Side-chain replacements in a minibinder against a phage VRR-NUC domain protein

The site on this VRR-NUC domain containing protein, from an uncultured Caudovirales phage, posed a mixed chemical problem. A binder had to cover hydrophobic side chains on a helix and a neighbouring loop while accommodating the lysines and arginine among them. Nothing was measured in the lab: structures and effects alike were computed.

Target: MNVKTFKKTYKKSVPKPKNAPESEANQQEIVIKYLRLAYPHALYCASAGGMRTSYLQAIKMKRTGYVKGFPDLFIYEPNQDYHGLAIEMKKEKKGVASPEQKSWQEQLRNRGYASYICKGSEEAIKVIDEYFNS

Starting binder: NRKELLKRFLKLDNNYELDFAVEIFSDFGVDLSPDEDAVFEAVQKMSDEDLEEFIEEFEEIVEEYQ

Backbone model:
């Protein structure tokens, strides 16, 4: 006769884990959640430049100051070496920076900003941790 | 190490819906409204010790029902 050890068990069914998408947007969401939890006082903003827009809205964005290739995420927190941190998010396996993104990286570095192209959330989180703790 | 605990929590958060996390908080003794800001605020207020216990409970529950 099997004696079952009664444990307080979770009363509702456990859903199967979702297959998290590997999109750039999903990876950036993970980075933002990490920033909120690990660095709750850090000032940051994401760029809307990668969002799908109408042709007319894209013209308006350019006319109001958007410059192609602007980084996906900008952290406005200085450290001992840099004025802030810019991150361009890429998919883990297929991330290739455009010429405009590479130009932004160079121009930011010349002006005393840290700038990285990160393939996936794990790489971005590592860069962020090193930026705040170096 | 709180940063490592937060990375473990985010793996769970990415794999399971918000409503499920709220139910696990309730099982841990913390009743939350079903919104992301409430969940993250609760995590932020936890000591490292409480956070580790919460994460271990969450991980144990999902492992038992796989």
């Amino acid at each position: 006769m099997n004696v079952k050890t009664f444990k307080k068990t979770y009363k509702k069914s456990v859903p199967k884990p979702k297959n998290a998408p590997e999109s750039e947007a999903n990876q950036q969401e993970i980075v933002i959640k990490y920033l909120r939890l690990a660095y709750p006082h850090a000032l940051y903003c994401a760029s809307a430049g990668g969002m799908r827009t109408s042709y007319l809205q894209a013209i308006k964005m350019k006319r109001t100051g958007y410059v192609k290739g602007f980084p996906d995420l900008f952290i406005y927190e200085p450290n001992q070496d840099y004025h802030g941190l810019a991150i361009e998010m890429k998919k883990e396996k297929k991330g290739v920076a455009s010429p405009e993104q590479k130009s932004w990286q160079e121009q930011l570095r010349n002006r005393g900003y840290a700038s990285y192209i990160c393939k996936g959330s794990e790489e971005a989180i590592k860069v962020i941790d090193e930026y705040f703790n170096s | 190490n709180r940063k490592e605990l937060l990375k473990r929590f985010l793996k769970l958060d990415n794999n399971y819906e918000l409503d499920f996390a709220v139910e696990i908080f309730s099982d841990f003794g913390v009743d939350l409204s079903p919104d992301e800001d409430a969940v993250f605020e609760a995590v932020q207020k936890m000591s490292d010790e409480d956070l580790e216990e919460f994460i271990e409970e969450f991980e144990e529950i999902v492992e038992e029902y796989q």

The 66-residue starting binder was the first working design, and each mutant was made from and compared with the working design of the time. Replacements always refer to the binder.

1. With K3R+F9A+Y65K, predicted binding weakened, and the mutant was dropped. Arg3 traded hydrogen bonds to target Tyr39 and Asn133 for a salt bridge with Asp129, while Lys65 kept the contact with target Val14. The pose shifted, and binder positions 9, 10 and 44 all stopped packing against target Leu37, a plausible cause.

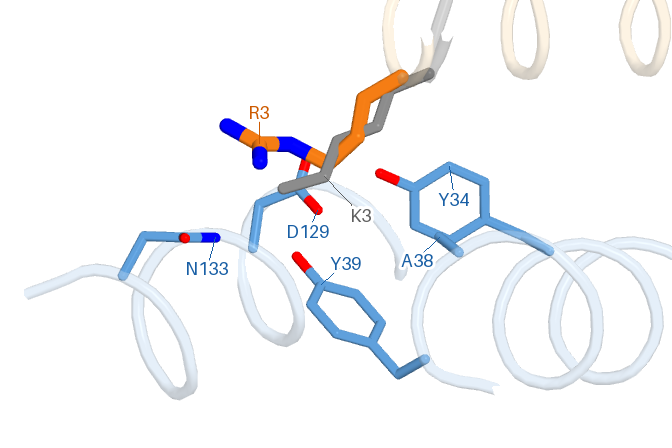
K3R near target Tyr39, Asp129 and Asn133, with the old side chain gray, the new one orange and target residues blue. Here and below, any dashes link polar atoms that lie close in one sampled model; the text goes by what most predictions agree on, which may be fewer bonds.

2. After N14M+E23R+E36L, the binder was predicted to bind more loosely. Met14 still touched target Ile30, and Arg23 added hydrogen bonds to target Ser13. Leu36, however, could not form the glutamate's salt bridges with target Lys33 and Arg36. Removing two acids facing a basic surface may have outweighed the gains. None was kept.

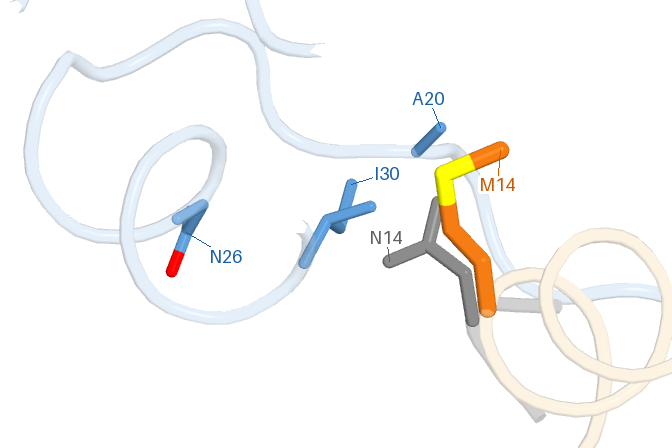
N14M beside target Asn26 and Ile30.

3. The predicted effect of N15P+Y16H+E17G+E23D on affinity was strongly detrimental, and the set was discarded. No reliable complex emerged. Binder Asn15 had made a backbone hydrogen bond with target Lys18, Tyr16 had covered Pro15 and Pro17, and Glu23 had bonded to Tyr10. Proline, lacking a backbone NH, may have disturbed the first of these.

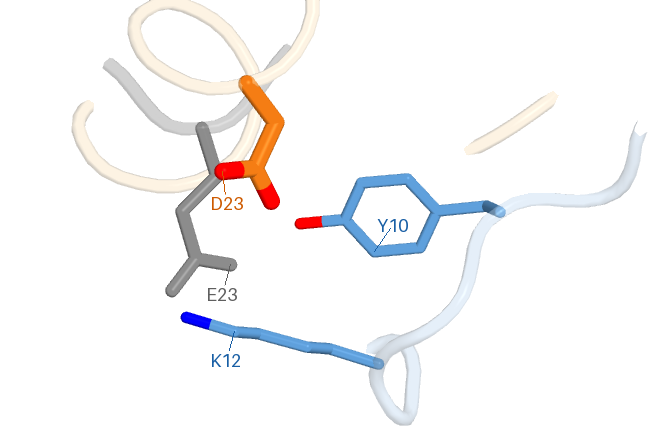
E23D overlaid on the earlier pose, with target Tyr10 and Lys12.

4. Following D13E+F40W+V43I+V62M, the complex was predicted to be far less stable, so the working design stood. The binder could not be placed with confidence. Its Phe40 had lain across target Lys33, Arg36 and Leu37, with Val43 also on Leu37, so enlarging both may have crowded that patch.

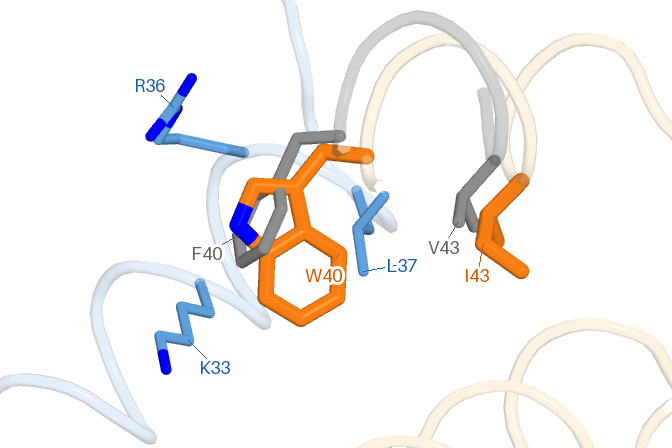
F40W+V43I with target Lys33, Arg36 and Leu37.

5. Within the binder, L10A+D37E+I61V+Y65V left predicted affinity about the same and was not adopted. Ala10 lost target Leu37 but still touched Lys33 and Tyr34. Glu37 preserved the salt bridge to target Arg36, and the valines kept contact with Tyr10 and Val14. In a shifted pose, binder Lys7 switched from target Asp129 to Glu122.

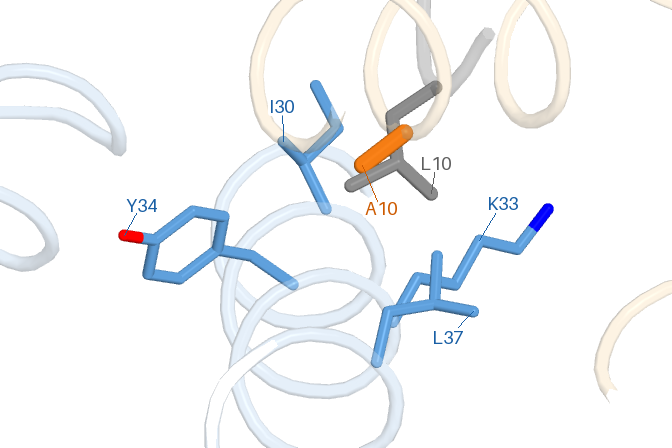
L10A among target Lys33, Tyr34 and Leu37.

6. With N14Q+F20M+E36V, modelled binding weakened, and the mutant was set aside. Gln14 stayed against target Ile30. Met20 kept target Pro15 and reached Ser13, but lost Tyr10 and Val14. Val36 gave up both salt bridges, again suggesting that target Lys33 and Arg36 favored an acid opposite them.

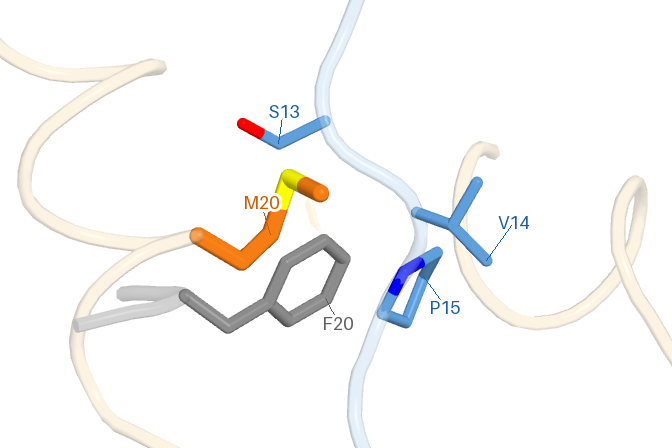
F20M, old binder overlaid on the new pose, with target Ser13, Val14 and Pro15.

7. After Q44L+E57R, the binder was expected to bind tighter, and this became the working design. Gln44 had touched target Leu37 and hydrogen-bonded to the Arg36 backbone. Leu44 lost that bond but packed against both Leu37 and Pro40, which suits a nonpolar side chain. Position 57 made no stable contact either way, although neither replacement was tested alone.

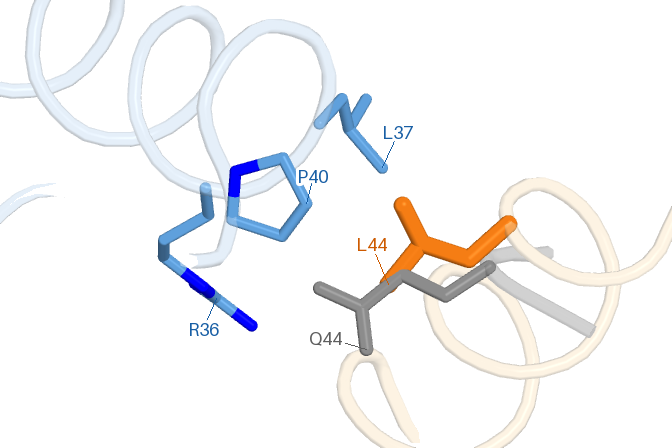
Q44L with target Arg36, Leu37 and Pro40.

8. Essentially no effect on affinity was expected from E17D+F20L+Y65H, which was not carried forward. Asp17 lost a backbone hydrogen bond to target Lys16. Leu20 kept target Pro15 and added Tyr10, while His65 covered Val14 and Pro15 as tyrosine had. The preserved packing may explain the tie.

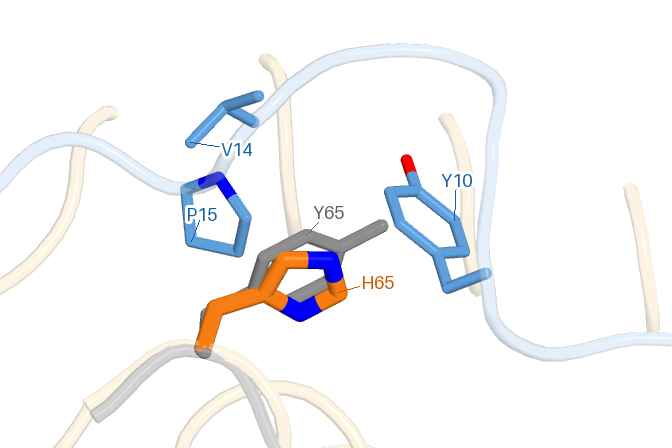
Y65H, old binder overlaid on the new pose, with target Tyr10, Val14 and Pro15.

9. Following K3N+D13E+A38S, the complex was predicted to be more stable, and all three were kept. Asn3 retained the hydrogen bond to target Tyr39 without lysine's packing. The longer Glu13 bridged to target Lys18 as well as Lys33, and Ser38 made no lasting contact. Extra reach toward the lysines, or one less positive charge, may have helped.

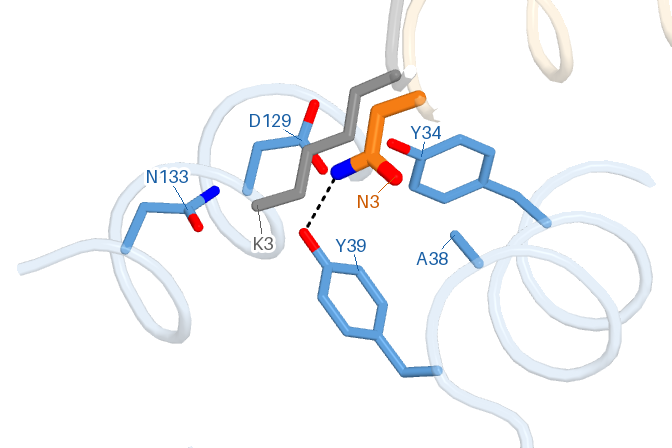
K3N near target Tyr34, Tyr39 and Asp129.

10. Within the binder, L6M+D37R+F40L+E64Q sharply decreased predicted affinity and was rejected. No dependable pose remained. Binder Leu6 had packed against target Leu37 and Ala38, and Asp37 had paired with Arg36. Putting arginine opposite that arginine while removing the Phe40 ring probably undermined the patch.

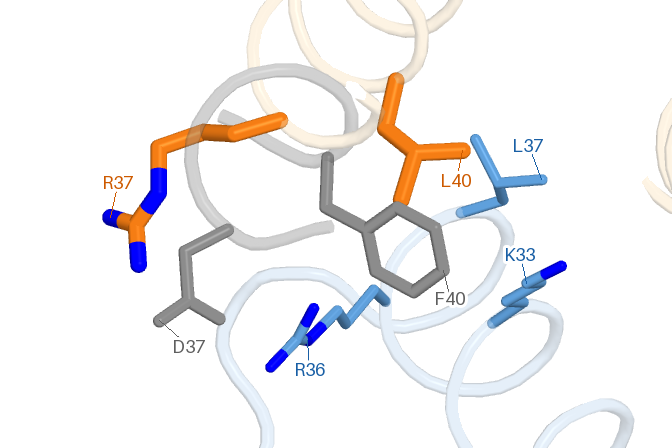
F40L+D37R with target Lys33, Arg36 and Leu37.

11. With E17D+V62I+Y65K, predicted binding held roughly steady, and the working design stayed. Asp17 lost its backbone bond to target Lys16, and positions 62 and 65 both left Pro15, though Lys65 still touched Val14. New bonds from binder Glu23 to target Tyr10 and binder Asp27 to target Lys8 may have compensated.

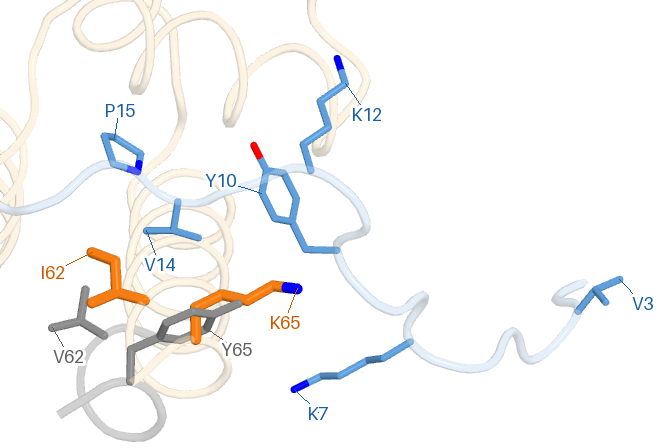
Y65K+V62I with target Tyr10, Val14 and Pro15.

12. After E13Y+E17P+F25L+D31E, the binder was predicted to bind tighter, and the mutant became the working design. Tyr13 gave up its salt bridges but still lay against target Lys33. Pro17 traded target Lys16 for packing on Pro15 and may have stiffened the binder's loop. Leu25 and Glu31 made no persistent contact. Elsewhere, binder Glu23 gained bonds to target Tyr10 and Lys12, and binder Arg57 to the Lys8 backbone.

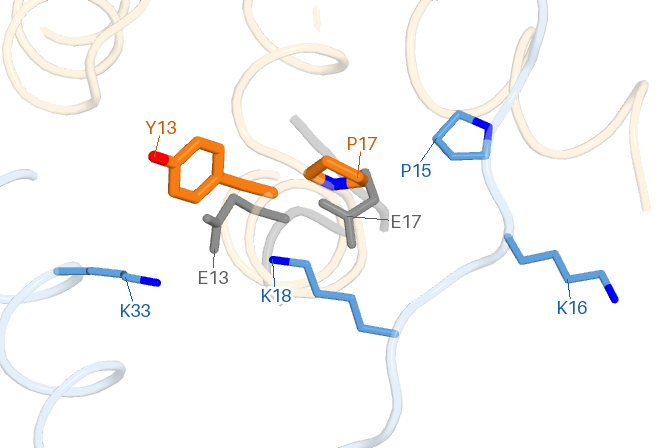
E13Y+E17P with target Pro15, Lys16, Lys18 and Lys33.

13. The computed effect of P17A+D37N+F40K+I61W on affinity was severely detrimental, and none was retained. The complex could not be modelled reliably. Asn37 removed the charge paired with target Arg36, and Lys40 put a cation where a ring had met Lys33, Arg36 and Leu37. Trp61 may also have been too bulky beside target Tyr10.

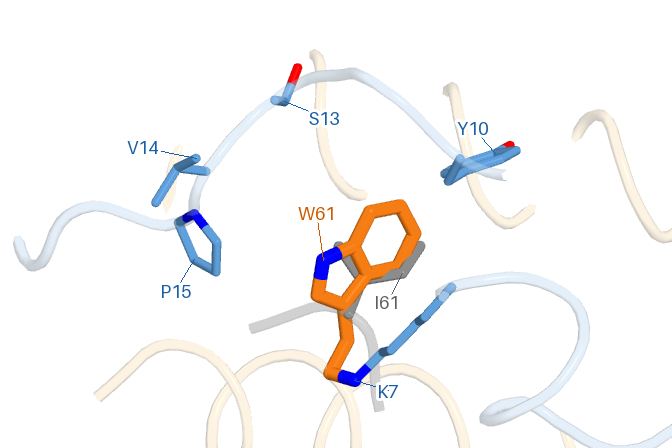
I61W near target Lys7, Tyr10 and Val14.

14. Following F9Y+F20W+E23W+R57W, the modelled complex was much less stable, and the mutant was dropped. Tyr9 kept target Leu37, but the pose moved. Trp20 held only target Val14, Trp23 traded Tyr10 and Lys12 for Phe6, and Trp57 left Lys8 for the target's N-terminus. The large rings apparently displaced the contacts around target Tyr10.

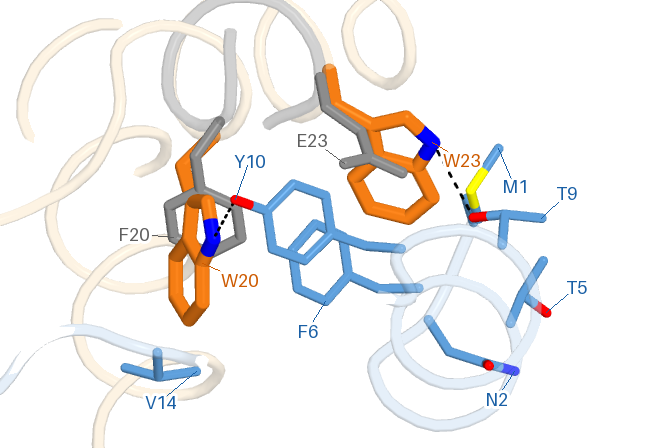
E23W+F20W, old binder overlaid on the new pose, with target Phe6, Tyr10 and Val14.

15. Within the binder, N3K+P17E+L18P+F58Y decreased predicted affinity and was not kept. Asn3 had by then bonded to target Tyr34, Tyr39 and Asp129, whereas Lys3 held only Tyr39. Glu17 traded target Pro15 for a salt bridge with Lys18. Neither Pro18 nor Tyr58 made steady contact, but proline may have distorted the second helix, whose Phe20 lost target Tyr10 and whose Glu23 lost its bond to it.

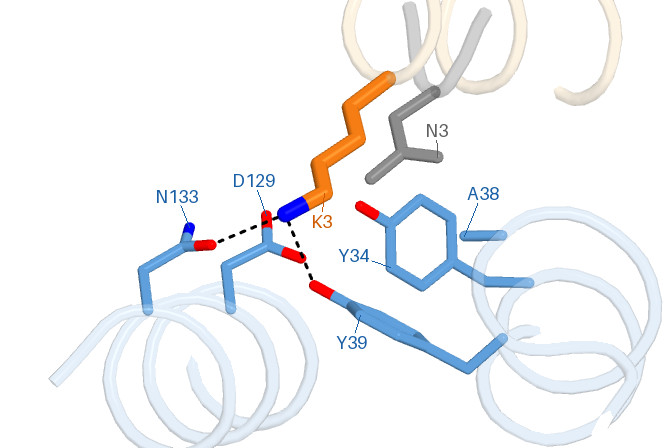
N3K near target Tyr34, Tyr39 and Asp129.

16. With F20H+E23D+V43Q+I61V, predicted binding weakened greatly, leaving the working design unchanged. No credible pose was found. Binder Phe20, Glu23 and Ile61 had all touched target Tyr10, and Val43 had touched Leu37. Shorter or more polar side chains may have weakened both patches at once.

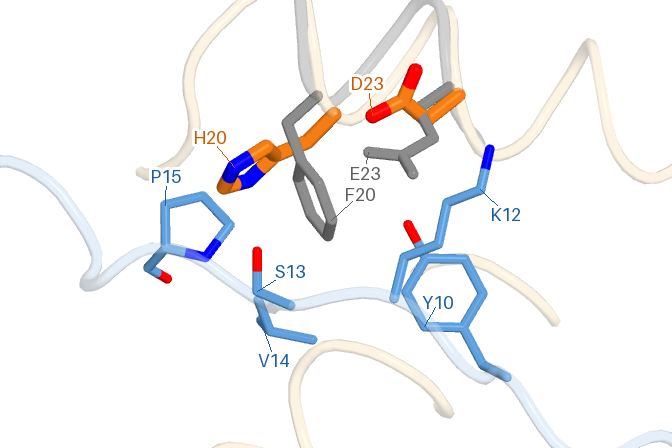
F20H+E23D overlaid on the earlier pose, with target Tyr10, Lys12, Val14 and Pro15.

17. After K7L+E36D+F40Y, the binder was expected to bind far more loosely, and the set was discarded. Leu7 still packed against target Tyr34 and Ile125 but lost the salt bridge to Asp129, and the shorter Asp36 lost the one to Arg36. Tyr40 kept phenylalanine's partners, so the missing charge pairs were the more visible explanation.

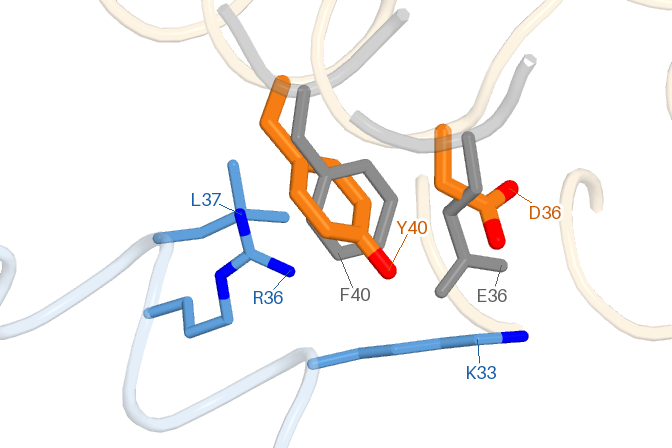
F40Y+E36D with target Lys33, Arg36 and Leu37.

The best design was mutant 12, predicted to bind far better than the start, with a confidently modelled interface. It carried K3N+D13Y+E17P+F25L+D31E+A38S+Q44L+E57R.

Final binder: NRNELLKRFLKLYNNYPLDFAVEILSDFGVELSPDEDSVFEAVLKMSDEDLEEFIERFEEIVEEYQ

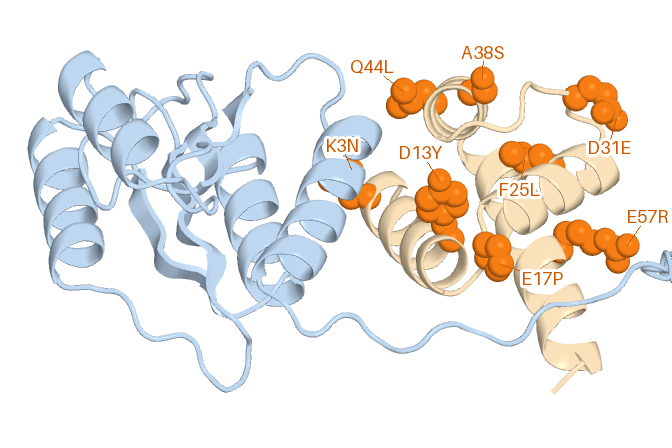
The final complex, target pale blue and binder pale orange, with side chains that differ from the start as orange spheres.

Because replacements always came in groups, preferences at single positions remained inferences. The predictions favored nonpolar cover for target Leu37, supplied by binder Leu6, Phe9, Leu10, Phe40, Val43 and Leu44. Every mutant that replaced Phe40 fared far worse, whereas one with alanine at 10 held level. Along target Tyr10, Val14 and Pro15, they favored phenylalanine or leucine at binder position 20, glutamate at 23 and a modest aliphatic residue at 61. Position 65 was permissive, and proline at 17 and tyrosine at 13 accompanied a gain.

Around these patches, the predictions favored binder Glu36 and an acid at 37 facing target Arg36, with binder Lys7 and Asn3 near target Asp129. They disfavored removing or reversing those charges, shortening Glu23 or Glu36, putting proline at 15 or 18, and crowding either patch with tryptophan.